# Mutating an antibody Fv against Mycobacterium tuberculosis MT0529

The target was MT0529, an uncharacterized protein from Mycobacterium tuberculosis. The modelled site combined exposed strands, a neighbouring helix and the N-terminal segment, mixing hydrophobic and charged side chains. All structures and binding outcomes described here were computed, and none was measured.

Target sequence: MSRPQVELLTRAGCAICVRVAEQLAELSSELGFDMMTIDVDVAASTGNPGLRAEFGDRLPVVLLDGREHSYWEVDEHRLRADIARSTFGSPPDKRLP

Starting Fv: VH: QVQLQESGPGLVKPSETLSLTCTVSGFSVGSYSWHWVRQAPGKGLEWLGVIFVGGRTDYNTPFTSRLTISVDTSKNQFSLKLSSVTAADTAVYYCARTEGIGLAHWGQGTLVTVSS VL: EIVLTQSPDFQSVTPKEKVTITCRASQSVLRFLHWYQQKPDQSPKLLIKHISTLLSGIPSRFSGSGSGTDFTLTINSLEAEDAATYYCQQSLIVPLTFGQGTKLEIK

Folding the sequences together gives this model.
């Protein structure tokens, strides 16, 4: 079975992004998914502005297999379920700043 | 066991395009993110770029105008094209895959020499 | 871009000695710091991920430590086969970056 691919979209100076990155790194070890973080401003400056254009107003954003899974937080229960089934959906409304 | 294999011409003329392919075994190329890394003779490792699931790419700053990374799902391969090469592009080129948060899988590397 | 600076660039070592290699990041990379070993004419090999987690098959004489901007790779009792170049690498922010490398040679 292929390993699920998680991408975390971030911005410099974002404290929530830091916390989510650490949470995802721990979950990656536990659940066996791959992850990378992408700074949307750096990506735009290097020729890839689409991430900032689409997601820049709600960072951090978690992508699972290229599709938006959650924003502002990790939807941990749904992520665990989706990793187990290799399925996922839109992020739930769990805005807890 | 090796699951990644680089291939392509070992000699490329200046100003031409360097083209390499990484053949992937045992995994679907469309299901992972894939990296290219190079190493000039006697020098350190230089990350070139990545292609993510869904086809989006990020390139290292010096290469944004010259580098294209792409995926061919029908052949289970991903590739690198680097245009307008000079002698400074002479290097061993590696394809690699992330596992967890590190680059755990590497091809054997292929030397590309840029020379007349 | 995050610059990683390793120290030393080169070290000539005697077997059984303890070896310490440091890596300093130009800004915090949190815990997204990894170490690679590369022997002559071979591909890099991921040795330690996430600061301190040894990959399967890596001898326990290797260890990693640090946080934030300052990281250390330690080889507690060097063996002859450990002669190689060692690289740190950060994966927090694209572009991914490597340190310049530390070459270990056997005396």
């Amino acid at each position: 079975m292929s390993r699920p691919q998680v991408e975390l979209l971030t911005r410099a100076g974002c404290a929530i992004c830091v916390r989510v990155a650490e949470q995802l790194a721990e979950l990656s070890s536990e659940l066996g998914f791959d992850m990378m973080t992408i700074d949307v401003d750096v990506a735009a400056s290097t020729g890839n502005p689409g991430l900032r254009a689409e997601f820049g107003d709600r960072l951090p954003v978690v992508l699972l297999d290229g599709r938006e899974h959650s924003y502002w937080e990790v939807d941990e229960h749904r992520l665990r379920a989706d990793i187990a089934r290799s399925t996922f959906g839109s992020p739930p409304d769990k805005r807890l700043p | 066991q090796v699951q990644l294999q680089e291939s392509g011409p070992g000699l490329v003329k200046p100003s031409e395009t360097l083209s390499l392919t990484c053949t992937v075994s045992g995994f679907s190329v469309g299901s992972y993110s894939w990296h290219w890394v190079r190493q000039a003779p006697g020098k350190g490792l230089e990350w070139l770029g990545v292609i993510f699931v869904g086809g989006r790419t990020d390139y290292n700053t010096p290469f944004t105008s010259r580098l294209t990374i792409s995926v061919d799902t029908s052949k289970n391969q991903f590739s690198l094209k680097l245009s307008s090469v000079t002698a400074a592009d002479t290097a061993v080129y590696y394809c690699a895959r992330t596992e967890g948060i590190g680059l755990a899988h590497w091809g054997q590397g292929t030397l590309v020499t840029v020379s007349s | 871009e995050i610059v990683l600076t390793q120290s030393p660039d080169f070290q000539s070592v005697t077997p059984k000695e303890k070896v310490t290699i440091t890596c300093r990041a130009s800004q915090s990379v949190l815990r997204f710091l990894h170490w690679y070993q590369q022997k002559p004419d071979q591909s890099p090999k991921l040795l330690i991920k996430h600061i301190s987690t040894l990959l399967s098959g890596i001898p326990s004489r290797f260890s990693g430590s640090g946080s934030g901007t300052d990281f250390t790779l330690t080889i507690n009792s060097l063996e002859a086969e450990d002669a190689a170049t060692y690289y740190c690498q950060q994966s927090l922010i694209v572009p991914l970056t490597f340190g310049q490398g530390t070459k270990l040679e056997i005396k």

Binder residues carry H: for the heavy chain or L: for the light chain, and unprefixed residues belong to the target. Numbering runs sequentially along each chain. Each round mutated the incumbent, the best design so far, which was initially the starting Fv.

## Round 1: H:Y32R, L:S91N and L:I93Q

Combining H:Y32R, L:S91N and L:I93Q gave a poorer predicted binder. In CDR-H1, tyrosine had rested against S2 and R3 and hydrogen-bonded to the R3 backbone. Arginine kept the packing but bonded to S2 and the M1 backbone instead. Both CDR-L3 positions remained marginal, while H:G100 lost its backbone bond to M35. A positive charge beside R3 may have been unfavourable, although no mutation was isolated.

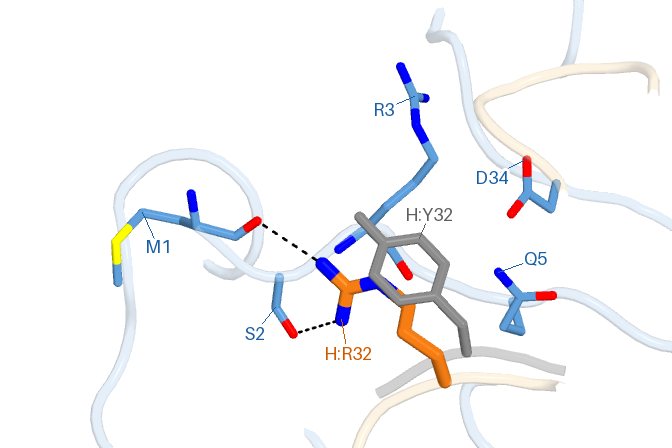
H:Y32R near M1, S2, R3, Q5 and D34, with the old side chain gray, the new one orange and target residues blue. Each close-up shows one of several predicted models, with close polar atoms joined by dashes; the text counts only contacts that most of the models share.

## Round 2: H:G54N

H:G54N left the prediction essentially unchanged and was not kept. This CDR-H2 glycine had no stable target contact, and asparagine only grazed G66, apparently adding little.

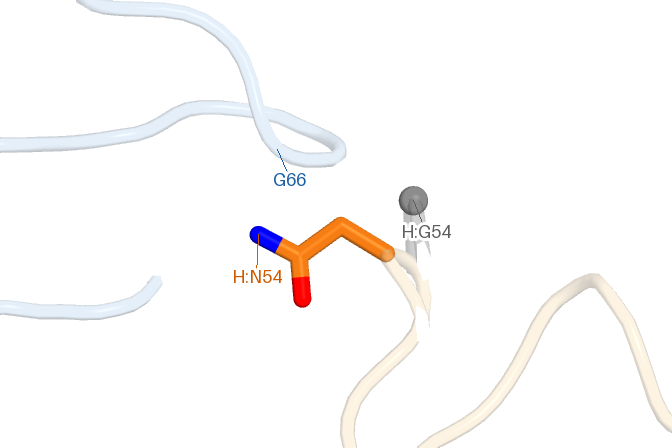
H:G54N beside target G66.

## Round 3: H:Y32H and H:E99Q

H:Y32H with H:E99Q came out behind in the prediction. Histidine stayed against S2 but gave up tyrosine's contacts with R3, while glutamine in CDR-H3 lay against R3 as glutamate had. The salt bridge from H:R56 to E7 also disappeared, so the disturbance extended beyond the mutated loops.

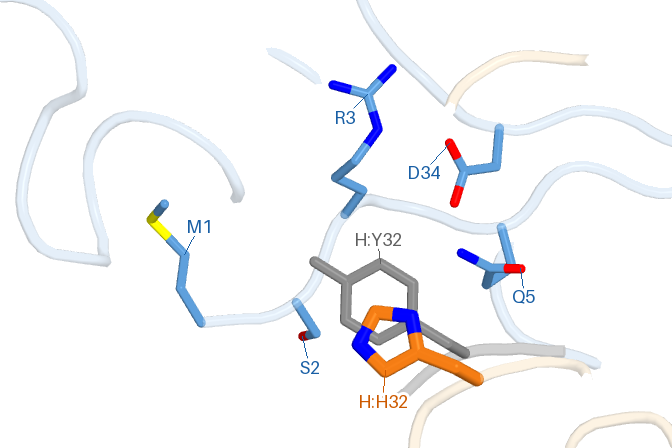
H:Y32H with target S2, R3, Q5 and D34.

## Round 4: H:Y32H and H:F52L

Pairing H:Y32H with H:F52L produced a predicted tie, and the incumbent stayed. Histidine shifted from S2 and R3 to Q5. In CDR-H2, leucine covered E7, M36 and I38 as phenylalanine had, suggesting that this patch did not require an aromatic ring. The E7 salt bridge was lost again, this time without a net penalty.

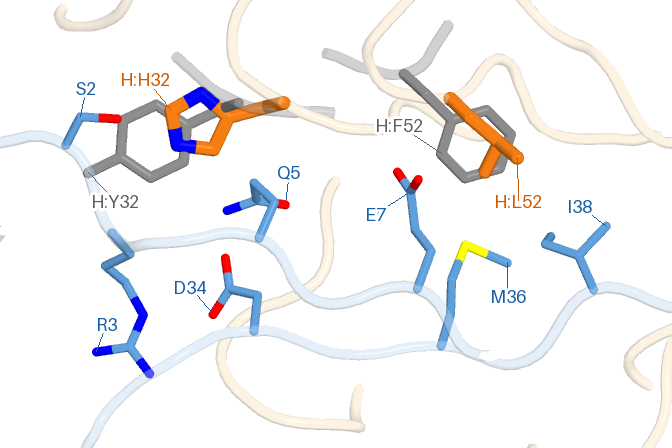
H:Y32H and H:F52L with target R3, Q5, E7, M36 and I38.

## Round 5: H:V50W and H:G100L

The H:V50W and H:G100L variant was a far poorer predicted binder. H:V50 had only brushed M36, whereas the H:G100 backbone had hydrogen-bonded to D34 and M35. The mutant could not be placed reliably, leaving its contacts unknown. Added bulk at either position may have prevented the close approach of CDR-H3 to this strand.

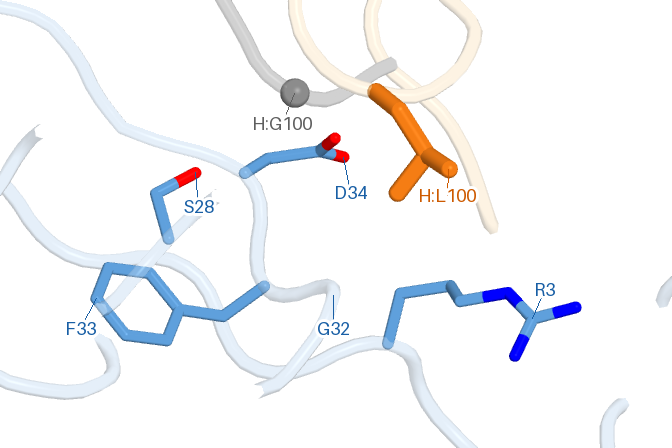
H:G100L with target R3, S28, G32, F33 and D34.

## Round 6: H:Y32H, H:E99Q and L:L30T

Together, H:Y32H, H:E99Q and L:L30T fell slightly behind in the prediction. Histidine retained the R3 backbone bond and touched S2 and Q5, but glutamine largely withdrew from R3. In CDR-L1, threonine preserved leucine's contact with V18 and also reached E22. A salt bridge was lost at E7 and another formed between H:R97 and D34, leaving no clear cause for the small deficit.

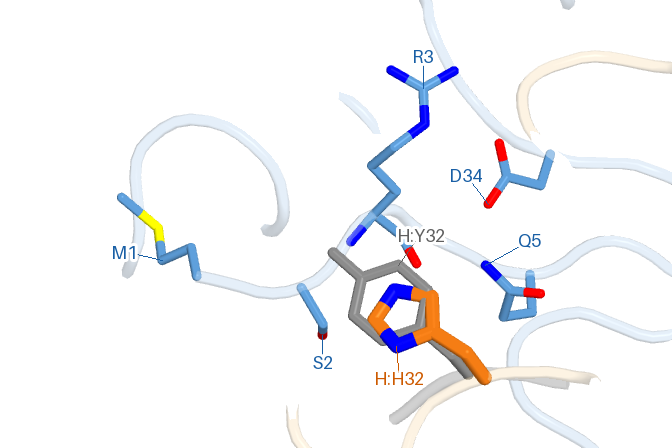
H:Y32H among target M1, S2, R3, Q5 and D34.

## Round 7: H:Y32H and L:L30N

H:Y32H plus L:L30N yielded a poorer predicted binder. Histidine again kept the R3 backbone bond, and asparagine added E22 to the existing V18 contact. A small polar amide may have suited the hydrophobic V18 less well than leucine, but the contacts alone did not explain the decline.

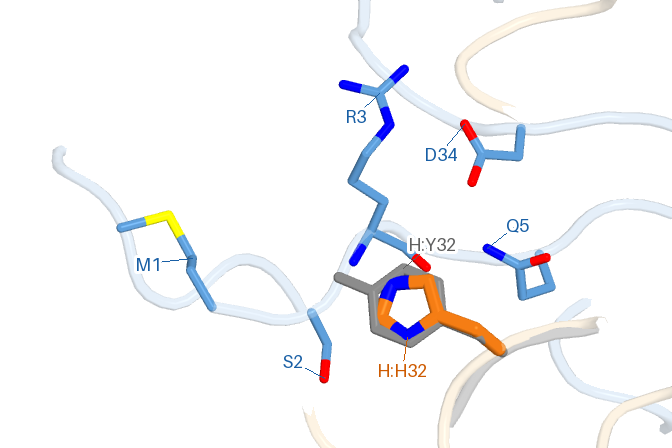
H:Y32H alongside target M1, S2, R3 and Q5.

## Round 8: L:R31A and L:L96A

With L:R31A and L:L96A, the design came out behind in the prediction. Truncating the CDR-L1 arginine removed its salt bridge to E26, although the alanine backbone bonded to E22. Truncating the CDR-L3 leucine removed hydrophobic contact with M36. The effects of these losses could not be separated.

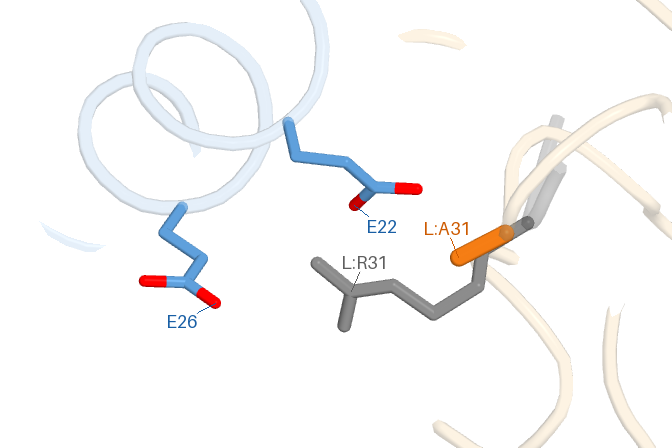
L:R31A with target E22 and E26.

## Round 9: H:Y32H and L:R31S

H:Y32H with L:R31S finished about level in the prediction, so the starting Fv remained the incumbent. Histidine left S2 and R3 to hydrogen-bond with Q5 and D34. Serine gave up the E26 salt bridge but bonded to E22 through its backbone and hydroxyl, which may have compensated.

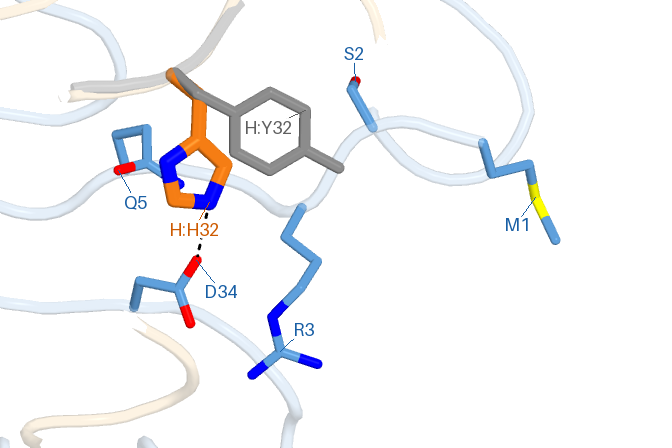
H:Y32H in the vicinity of target S2, R3, Q5 and D34.

## Round 10: L:L30H and L:L92F

L:L30H and L:L92F made a better predicted binder, which became the incumbent. Histidine maintained the contact with V18. In CDR-L3, leucine had scarcely reached T37, whereas phenylalanine settled against V18, plausibly burying more of this hydrophobic helix residue. Elsewhere, H:R97 gained a salt bridge to D34.

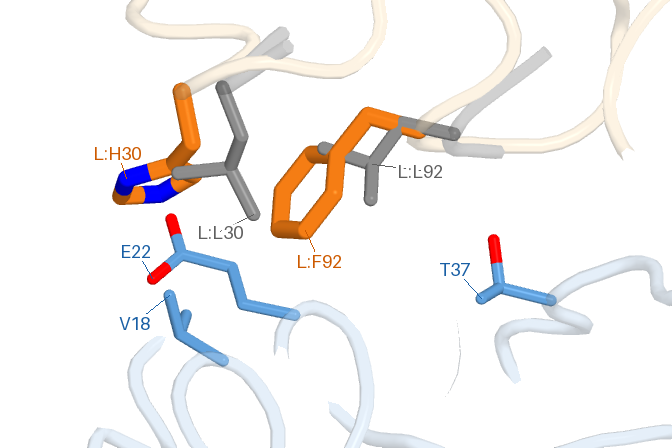
L:L30H and L:L92F with target V18, E22 and T37.

## Round 11: L:H30L

The reversion L:H30L came out slightly behind in the prediction, so histidine was retained. Both side chains touched V18, and that contact did not explain the preference. Because the reversion appeared to undo only part of the previous gain, L:H30 and L:F92 probably both contributed.

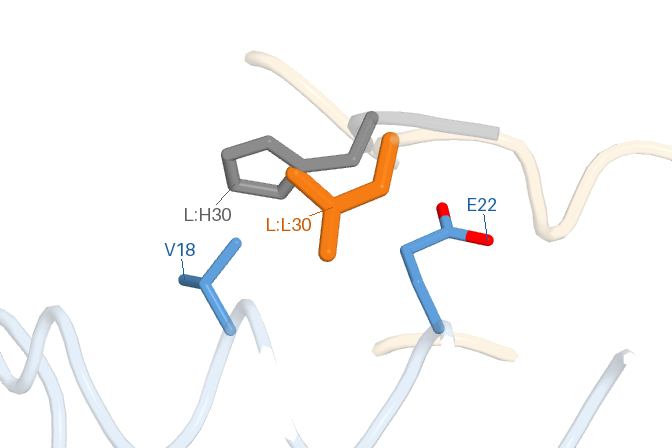
L:H30L beside target V18 and E22.

## Round 12: H:V53T, L:H30D and L:R31M

Introducing H:V53T, L:H30D and L:R31M put the design far behind in the prediction. Threonine in CDR-H2 loosened valine's contact with Q5. Aspartate still touched V18 but brought a negative charge close to E22, while methionine lay against E22 and A25 without replacing the E26 salt bridge. Repulsion from this acidic helix was a plausible cause, though the mutations were not tested separately.

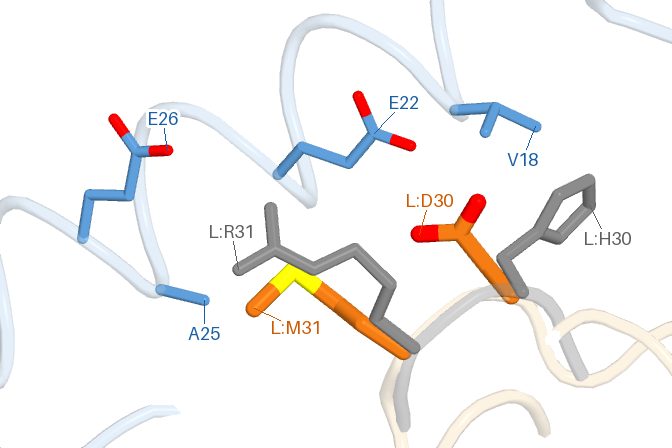
L:H30D and L:R31M with target V18, E22, A25 and E26.

## Round 13: L:V94L

L:V94L gave a slightly better predicted binder and was carried forward. Valine in CDR-L3 had only skimmed M36, T37 and V42, whereas the longer leucine rested against M36. L:L96 lost its own contact with that methionine, an exchange that may explain why the gain was small.

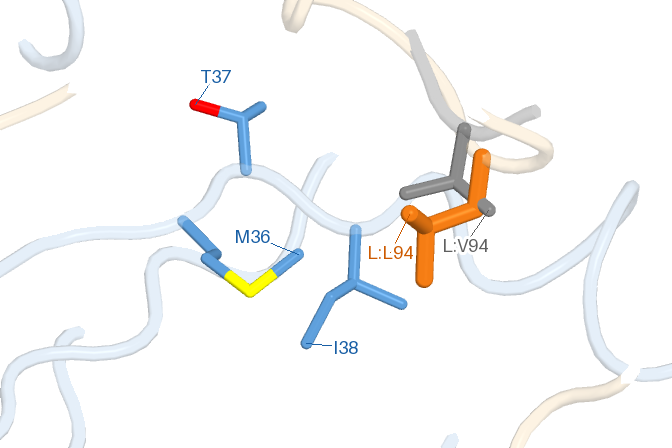
L:V94L with target M36, T37 and I38.

## Round 14: H:E99Q and L:R31S

H:E99Q with L:R31S made no appreciable difference to the prediction, and neither was kept. Glutamine preserved the contact with R3. In this incumbent, L:R31 lay against E22 and bonded to it through its backbone; serine kept that bond and also engaged its hydroxyl. Both substitutions appeared tolerable, despite the loss of the D34 salt bridge and of the L:L94 contact with M36.

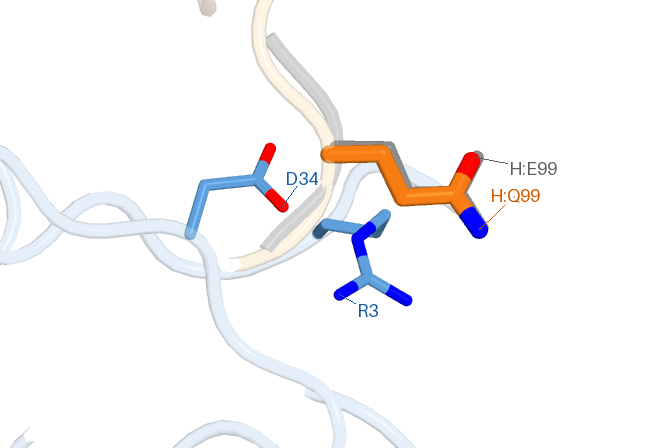
H:E99Q with target R3 and D34.

## Round 15: H:Y32L, L:S91N and L:I93K

The combination of H:Y32L, L:S91N and L:I93K came out slightly ahead in the prediction and became the incumbent. Leucine lost tyrosine's bond to the R3 backbone and lay against R3 and Q5. Both CDR-L3 positions had been marginal, but the L:N91 backbone now bonded to T37, and L:K93 formed a salt bridge with D39. Meanwhile, H:R97 lost its bridge to D34. The new charge pair may have helped, but no mutation could be credited alone, and L:S91N had also appeared in the poorer variant of round 1.

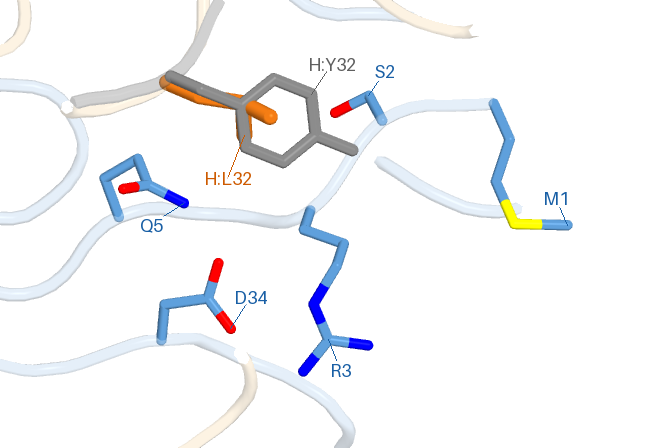
H:Y32L with target S2, R3, Q5 and D34.

## The resulting design

The round 15 design was the best overall and a far better predicted binder than the starting Fv, with a confidently modelled interface. It carried H:Y32L, L:L30H, L:S91N, L:L92F, L:I93K and L:V94L.

Final Fv: VH: QVQLQESGPGLVKPSETLSLTCTVSGFSVGSLSWHWVRQAPGKGLEWLGVIFVGGRTDYNTPFTSRLTISVDTSKNQFSLKLSSVTAADTAVYYCARTEGIGLAHWGQGTLVTVSS VL: EIVLTQSPDFQSVTPKEKVTITCRASQSVHRFLHWYQQKPDQSPKLLIKHISTLLSGIPSRFSGSGSGTDFTLTINSLEAEDAATYYCQQNFKLPLTFGQGTKLEIK

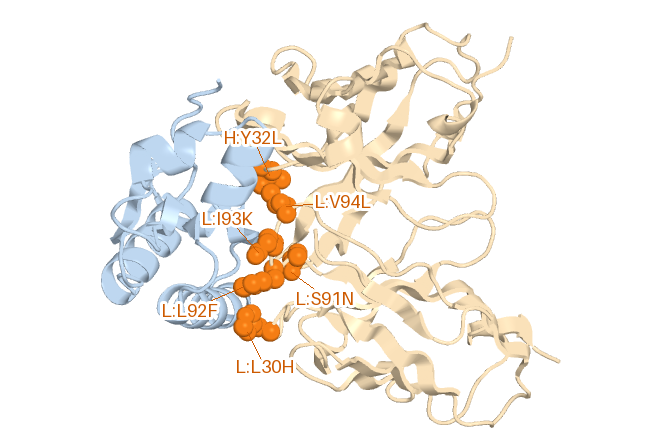
The final complex, with the target pale blue, the binder pale orange and side chains that differ from the start as orange spheres.

## What the predictions favoured

The predictions favoured hydrophobic coverage of the helix at V18 and the strand at M36 and I38. The rings of L:H30 and L:F92 suited V18, while H:H35, H:F52 and L:L94 surrounded M36. Leucine appeared acceptable at H:52 and was slightly preferred to valine at L:94.

Polar contacts framed these patches. The H:G100 backbone bonded to D34 and M35, the CDR-L3 backbone to T37, and H:S33 to Q5. Basic residues met acidic ones, pairing H:R56 with E7, L:R31 with E26 and L:K93 with D39, although some variants lost the E7 or E26 bridge and stayed level. Near R3, the best design carried a neutral leucine at H:32, and no variant with histidine or arginine there came out ahead.

The predictions argued most strongly against enlarging H:V50 and H:G100 together, and against the combination that made CDR-L1 more negative beside E22 and E26. They also disfavoured variants with small polar residues at L:30 or with alanine at both L:31 and L:96. Each of these cautions rested on combined mutations.